Substitutions in an antibody Fv against the Faecalibaculum penicillinase repressor

The target is the penicillinase repressor from Faecalibaculum, or possibly one domain of it: MKKFTKKESQVMDILWCEGKPLTAREISDRISEMSVYSVQQVLSRLLEGNIIQVAGITHNRNAIARQYEPSMQEADYLASIANSRETCRLFAQNFVDAGASLEELNELEARIRTRIRELKDQSS

The starting Fv, numbered sequentially along each chain (H: is heavy, L: is light, and target residues have no prefix), is: VH: QITLKESGPTLVKPTQTLTLTCTFSGFSKSEYVSGDSWIRQPPGKALEWLASILLSGRKYYNPSLKSRLTVTKDTSKNQVVLTMTNMDPVDTATYYCARALNDYLEYWGQGTLVTVSS VL: DIQMTQSPSSLSTSVGDRVTITCRASQDIADNLAWYQQKPGKAPKLLIYDADSLQSGVASRFSGSGSGTDFTFTISSLQPEDVATYFCQQGYEPPWTFGQGTKLEIK

A model of the two together, with the target as the first chain:
């Protein structure tokens, strides 16, 4: 998929970090460089691309406001724009070396063993 | 190929209502836009934004012209329509429709010159 | 309304020269600025958005910089096909306003 523009990245970062649906005004309040008008334009584009979805409606000062949430996880986006096997390998390395718990390492090992078995069966 | 085409009258008398239609073609589902806009350019002068309609349905109008402008959208026909009332000779300009990349105008029509004259 | 002031209004230079056009906003617009090219009888073409982002399919000799109120558009090495009028546009808030344009010619 295409990389996000700077404004799209700012909006998506807010939505991914917040973990709950937000209105355009709430997003704009968190981004000093963007007016609510600019946020509305970005949200319209992200909706068209199915990157976000309307999660609900709230009432604010006698007006109805849509609440937005991601349809795409950040990990899925980052994987979709990775251009090389080396980049993907480095992400996996960093997770193993710096962040993975013993439980997560055991899960990864099991998946790796299963995949190796599948590849050996195809070659025999 | 992505195209936008303005259609409507090229000559309008003062006080009449101008109606312009913008027809879109060649856009795929993978080509995302924020919405559609109308812009005009008087001969030899700067561009002037008139109105926008977002895919969400939200509409914005230039405050100096708001009482004279109406923008509507028919997604089934891939059309956006601008209506401007009470035309005056100072409204003589080339009128463009455009599709927006967020706050900016990524795809433009060829433009249509509208002359307002007795 | 945010006023956009371009300088210079016209410019005549040689093929291969570096071209610089400036745009000033009447208030802080952060990086919410675009640059367009318009050839006679044609619609504008988006070149640069968000002050410094190059539009897809646009030659790398075109660039933009700046934030706040002062912005610069640059052609690193002028080509014959770059003869046009260039406009800035603020994208911060409605009404979306444009500079008056800079007419670029080759000597």
């Amino acid at each position: 998929m295409k990389k996000f523009t700077k404004k799209e990245s700012q909006v998506m970062d807010i939505l991914w970090c917040e973990g709950k649906p937000l209105t355009a005004r709430e997003i704009s309040d968190r981004i000093s460089e963007m007016s609510v008008y600019s946020v509305q334009q970005v949200l319209s584009r992200l909706l068209e691309g199915n990157i976000i979805q309307v999660a609900g409606i709230t009432h604010n000062r006698n007006a109805i406001a849509r609440q937005y949430e991601p349809s795409m996880q950040e990990a899925d986006y980052l994987a979709s724009i990775a251009n090389s096997r080396e980049t993907c390998r480095l992400f996996a390395q960093n997770f193993v070396d710096a962040g993975a718990s013993l439980e997560e390492l055991n899960e990864l090992e099991a998946r790796i063993r299963t995949r190796i078995r599948e590849l050996k069966d195809q070659s025999s | 190929q992505i195209t936008l085409k303005e259609s409507g009258p090229t000559l309008v008398k003062p006080t009449q209502t101008l109606t312009l239609t913008c027809t879109f073609s060649g856009f795929s589902k993978s080509e995302y836009v924020s919405g559609d806009s109308w812009i005009r350019q008087p001969p030899g002068k700067a561009l002037e934004w008139l109105a926008s309609i977002l895919l969400s349905g939200r509409k914005y109008y230039n405050p100096s012209l708001k009482s004279r402008l109406t923008v509507t959208k028919d997604t089934s026909k891939n059309q956006v329509v601008l209506t401007m009332t009470n035309m005056d000779p100072v409204d003589t300009a080339t009128y463009y429709c455009a599709r927006a990349l967020n706050d900016y105008l990524e795809y433009w029509g060829q433009g249509t010159l509208v002359t307002v004259s007795s | 309304d945010i006023q956009m002031t371009q300088s210079p209004s016209s410019l005549s230079t040689s093929v291969g020269d570096r071209v610089t056009i400036t745009c000033r906003a009447s208030q802080d617009i952060a990086d919410n600025l675009a640059w367009y090219q318009q050839k006679p009888g044609k619609a504008p073409k988006l070149l640069i958005y968000d002050a410094d982002s190059l539009q897809s399919g646009v030659a790398s000799r075109f660039s933009g910089s700046g934030s706040g109120t002062d912005f610069t558009f640059t052609i690193s090495s002028l080509q014959p096909e770059d003869v046009a009028t260039y406009f800035c546009q603020q994208g911060y808030e409605p009404p979306w306003t444009f500079g008056q344009g800079t007419k670029l010619e080759i000597k």

All structures and binding effects here are computed predictions, with no experimental measurements behind them.

The first variant is L:W96L, replacing a tryptophan that only grazes Tyr37 and Gln41. Calculations indicate that it favors complex formation, so it becomes the parent sequence. The leucine packs against Tyr37, and probably fits beside this helix more easily than the bulky ring does.

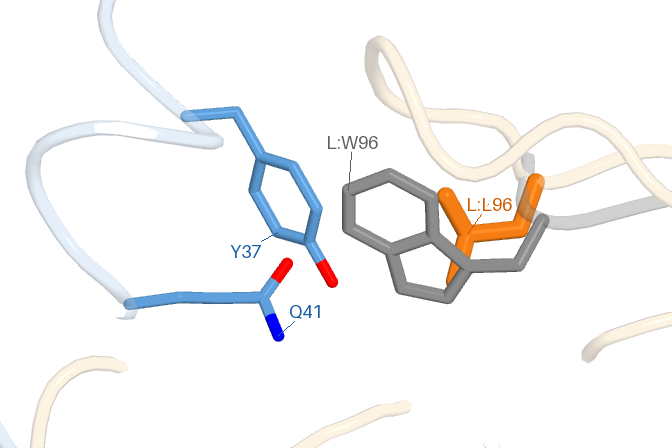
L:W96L beside Tyr37 and Gln41, with the old side chain gray, the new one orange and target residues blue. Dashes in these pictures mark polar contacts in a single prediction; some don't hold up in repeat predictions, and the text doesn't count them.

H:R58Q + H:Y60R changes residues that rest on Gln40 and Tyr37, respectively. If both substitutions are made, binding is predicted to be far poorer. No reliable pose emerges, so losing the aromatic contact with Tyr37 is only a possible explanation.

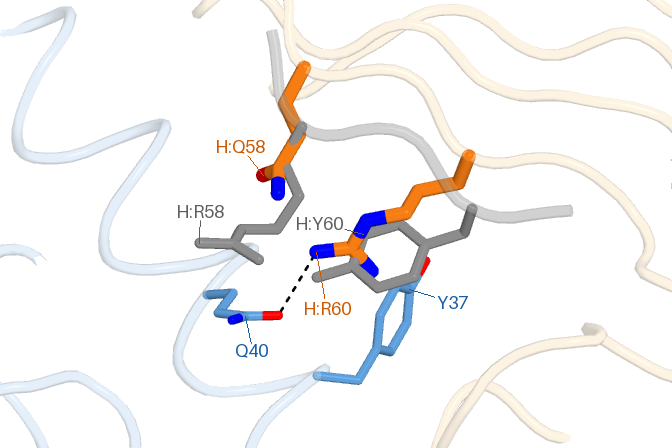
H:R58Q + H:Y60R with Tyr37 and Gln40.

H:N102I replaces an asparagine with a backbone hydrogen bond to Arg45. It is predicted to make the binder less potent. Isoleucine merely brushes Thr5 and Arg45, and H:Ser34 also loses its bond to Arg45, suggesting that a branched, nonpolar group disturbs this polar cluster.

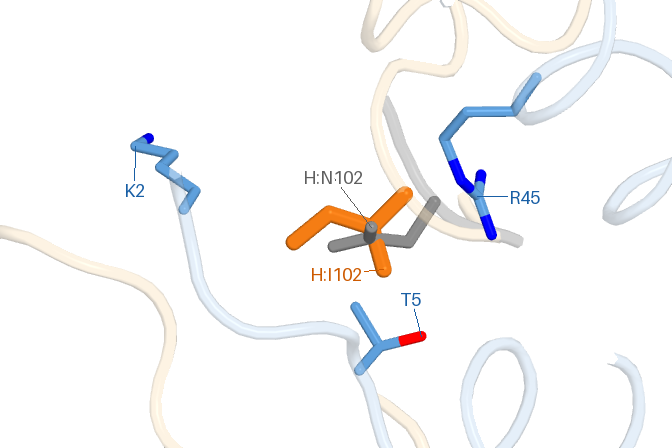
H:N102I with Lys2, Thr5 and Arg45.

H:N102Q + L:Y92N changes the same asparagine and a tyrosine that lies against Met34 and Ser35. This variant is predicted to bind less favorably than the parent sequence. The backbone bonds to Arg45 and Ser35 survive, and glutamine packs against Thr5 and Arg45. However, the tyrosine's packing and the H:Ser34 bond to Arg45 disappear, and either loss could be responsible.

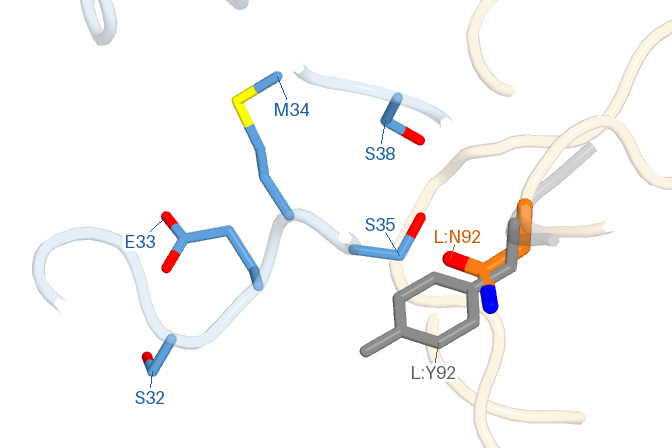
L:Y92N with the target stretch from Ser32 to Ser35, plus Ser38.

H:L54T + H:Y104E replaces a leucine packed against Gln40 and Gln41 and a tyrosine that hardly reaches Lys7. The prediction places it below the parent sequence. Threonine only skims Gln41 and Ser44, and glutamate finds no lasting partner. The H:Leu55 backbone bond to Ser44 and the H:Asp103 salt bridge to Lys7 also go, so the cost may be spread across both loops.

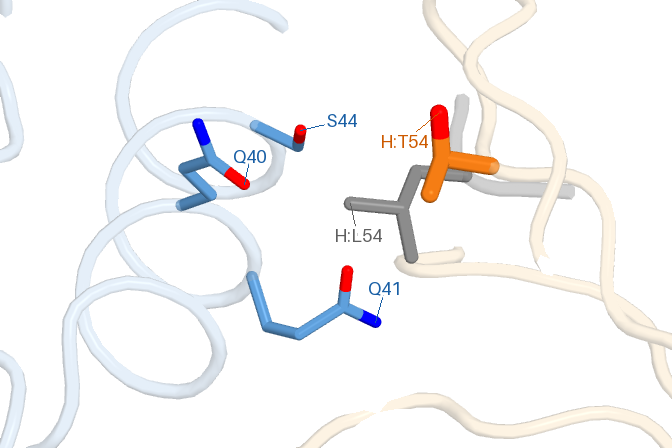
H:L54T with Gln40, Gln41 and Ser44.

H:N102W + L:D50K alters the asparagine bonded to Arg45 and an aspartate paired with Lys7. Predicted binding is far worse than that of the parent sequence, and the complex cannot be modelled with confidence. Charge repulsion at Lys7 and crowding by tryptophan are both plausible causes.

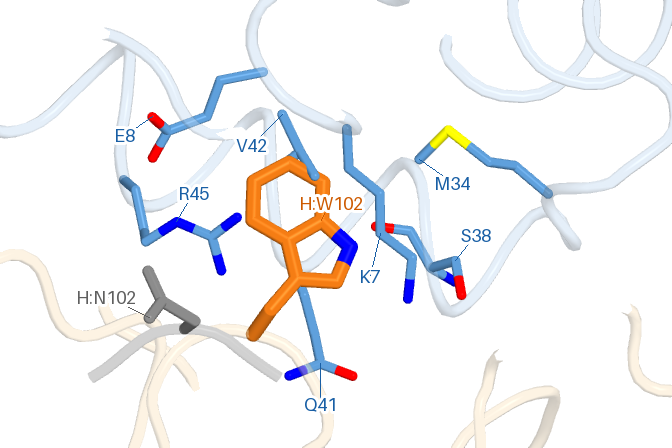
H:N102W laid onto the earlier design's pose, with target residues including Lys7, Gln41, Val42 and Arg45.

H:N102G + H:D103V changes that asparagine and its neighbor, which forms salt bridges with Lys7 and Arg45. Calculations indicate that the pair strongly disfavors complex formation. There is no dependable pose to inspect, but valine cannot balance those positive charges, and glycine may loosen the loop.

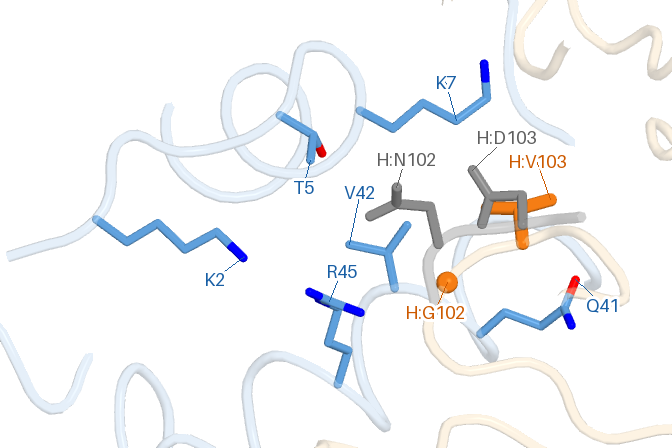
H:N102G + H:D103V with target residues including Lys7, Gln41 and Arg45.

H:R58P + L:P94T replaces the arginine on Gln40 and a proline on Tyr37. With these changes, binding is expected to be better, and both are carried forward. The new proline scarcely meets Gln40, threonine keeps the Tyr37 packing, and H:Ser56 gains a backbone bond to Arg66. Proline may set a helpful CDR-H2 shape, though neither substitution can be credited alone.

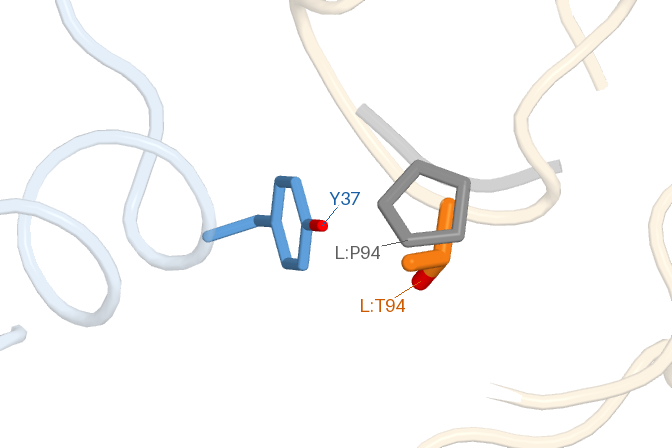
L:P94T with Tyr37.

H:L55S replaces a leucine that packs against Glu48 and has a backbone bond to Ser44. It is predicted to render the binder more potent, and it joins the parent sequence. Serine retains the Glu48 contact and bonds to the Ser44 backbone. Although H:Ser34 and H:Ser56 lose backbone bonds to Ser44, a small hydroxyl side chain seems to suit this polar surface.

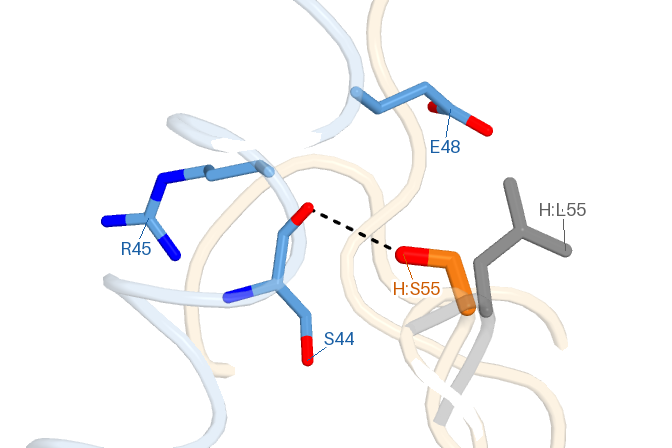
H:L55S with Ser44, Arg45 and Glu48.

H:S34N changes a serine that sits against Gln41 and hydrogen bonds to its backbone and to Arg45. The variant is predicted to bind far less favorably than the parent sequence. Asparagine touches both residues but makes neither bond, and H:Tyr32 comes off Arg45. Backbone bonds to Ser44 return, apparently without making up for the serine's close fit.

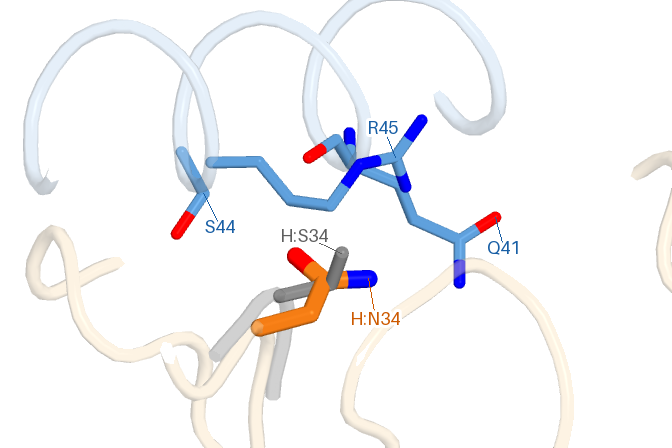
H:S34N with Gln41, Ser44 and Arg45.

H:S34P replaces the same serine between Gln41 and Arg45. Modelling places it far below the parent sequence. Proline packs against both without hydrogen bonding, and H:Asn102 loses its bond to Arg45. Taken with the asparagine result, this suggests that packing cannot replace the serine hydroxyl.

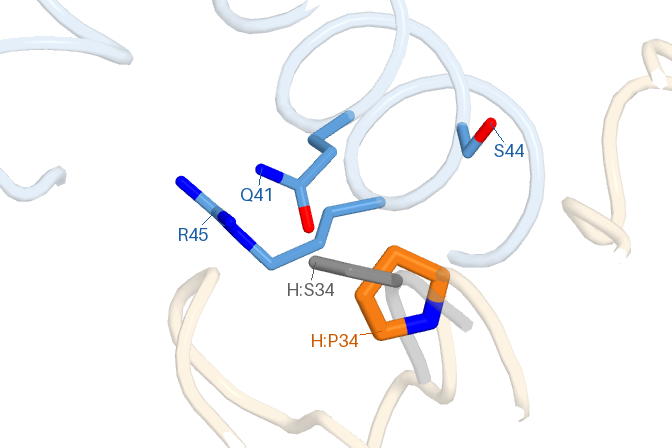
H:S34P with Gln41, Ser44 and Arg45.

H:S55N + L:L96Y changes the serine at Ser44 and Glu48 and the leucine on Tyr37. Computed binding is worse than that of the parent sequence. Asparagine keeps similar contacts, while tyrosine trades the Tyr37 packing for a hydrogen bond to Gln41. Despite gains elsewhere, H:Ser34, H:Asn102 and H:Asp103 all lose their polar links to Arg45, which probably explains the decline.

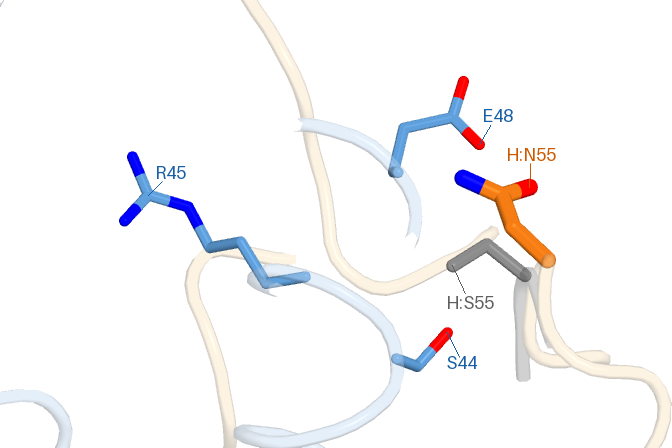
H:S55N with Ser44, Arg45 and Glu48.

H:V33K replaces a valine with a backbone bond to Glu48. Calculations indicate that it is roughly neutral toward complex formation, and valine stays. Lysine keeps the bond but forms no salt bridge, and H:Tyr32 loses its packing on Arg45. The position probably tolerates the change because it works through the main chain.

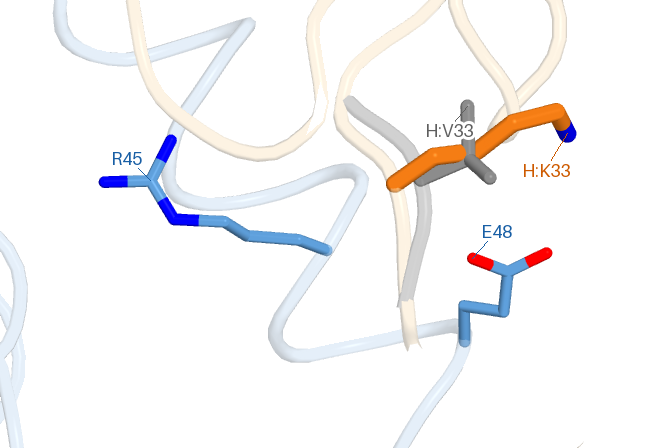
H:V33K with Arg45 and Glu48.

H:Y32F + L:G91K changes a tyrosine lying across Arg45, Glu48 and Gly49, and a glycine in faint contact with Tyr37, Ser38 and Gln41. If both are made, binding is expected to be poorer. Phenylalanine preserves the packing, and lysine gains a backbone bond to Ser38 as L:Tyr92 loses its own. New links also form to Arg45 and Lys7, so the contacts do not clearly explain the result.

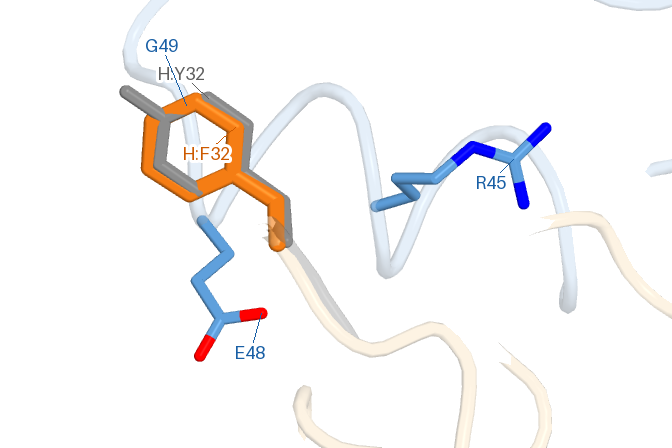
H:Y32F with Arg45, Glu48 and Gly49.

H:L101G + H:N102D replaces a leucine that grazes Arg45 and the asparagine bonded to it. The pair is predicted to leave the binder far less potent. Glycine makes a backbone bond to Arg45 and aspartate one to Gln41, but Arg45 loses its H:Ser34 hydrogen bond and H:Asp103 salt bridge. Added flexibility or charge may reorganize the loop around the arginine.

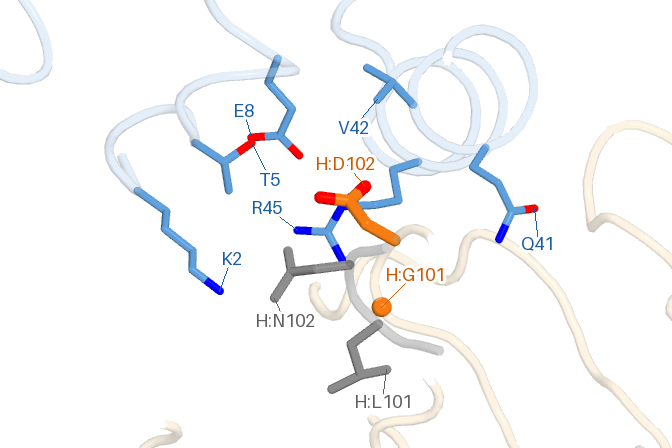
H:L101G + H:N102D with target residues including Thr5, Glu8, Gln41 and Arg45.

L:N32Q lengthens an asparagine that hydrogen bonds to Lys7 and the Glu33 backbone. In the modelled complex, this variant binds about as favorably as the parent sequence, which is retained. Glutamine keeps the Glu33 bond, only packs against Lys7, and adds a bond to Ser38, apparently an even trade.

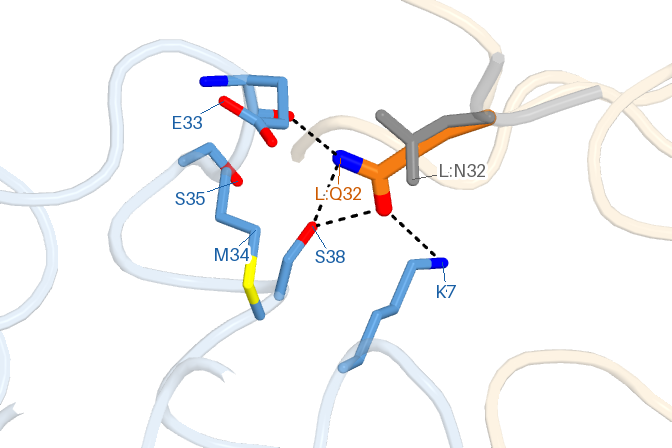
L:N32Q with Lys7, Glu33, Met34, Ser35 and Ser38.

L:T94R replaces the threonine resting on Tyr37. The prediction puts it far below the parent sequence. Arginine still touches Tyr37 and bonds to Gln40 and Gln41, but the pose shifts. H:Leu54 loses its packing on Gln41, H:Tyr60 its packing on Tyr37, and H:Asn102 its bond to Arg45. The long side chain seems to gain its contacts at the heavy chain's expense.

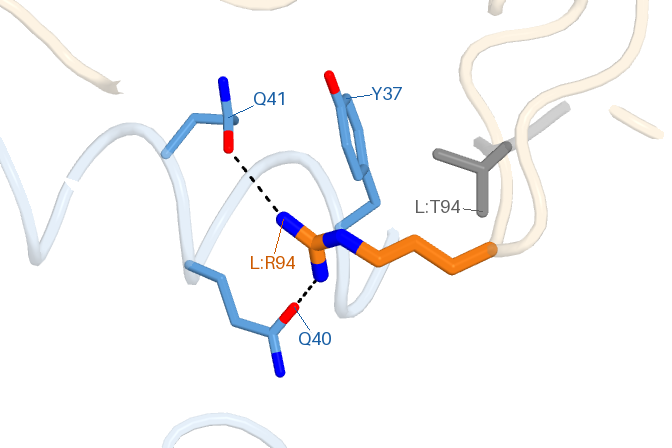
L:T94R with Tyr37, Gln40 and Gln41.

The best design overall carries H:L55S + H:R58P + L:P94T + L:W96L. It has a confidently modelled interface and is predicted to bind far better than the start: VH: QITLKESGPTLVKPTQTLTLTCTFSGFSKSEYVSGDSWIRQPPGKALEWLASILSSGPKYYNPSLKSRLTVTKDTSKNQVVLTMTNMDPVDTATYYCARALNDYLEYWGQGTLVTVSS VL: DIQMTQSPSSLSTSVGDRVTITCRASQDIADNLAWYQQKPGKAPKLLIYDADSLQSGVASRFSGSGSGTDFTFTISSLQPEDVATYFCQQGYETPLTFGQGTKLEIK

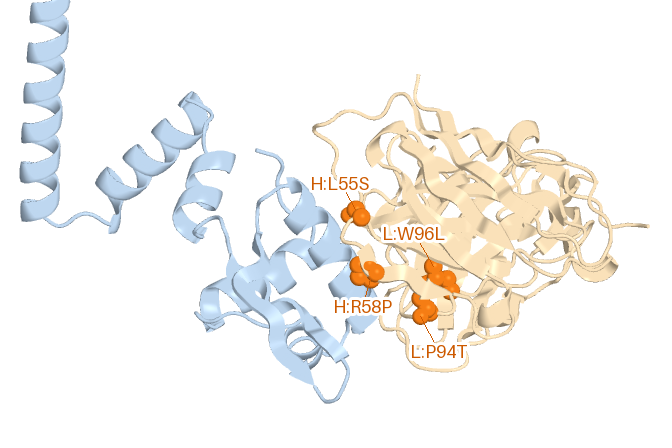
The final complex, with the target pale blue, the binder pale orange and side chains that differ from the start as orange spheres.

The predictions favor a binder that follows the target helix from Tyr37 to Gly49 and preserves the polar network around Gln41 and Arg45. The clearest requirements are the small hydroxyl of H:Ser34 and the short amide of H:Asn102. The negative charge of H:Asp103 also looks important, although it is changed only in a pair. Further along, the small, polar H:Ser55 suits Ser44 and Glu48, and the ring of H:Tyr32 covers Arg45, Glu48 and Gly49.

Around Tyr37, the favored set is the aromatic H:Tyr60, the aliphatic L:Leu96 and the compact L:Thr94, the last tested together with H:Pro58. H:Leu54 and L:Tyr92 add packing on either side. The acidic L:Asp31 and L:Asp50 meet Lys6 and Lys7, and L:Asn32 can be either amide. The predictions argue against bulky or nonpolar replacements at H:Ser34 and H:Asn102, against removing the acids that face Lys7 and Arg45, and against a long arginine in place of L:Thr94. An added hydrogen bond is not expected to help if it costs the existing hold on Arg45.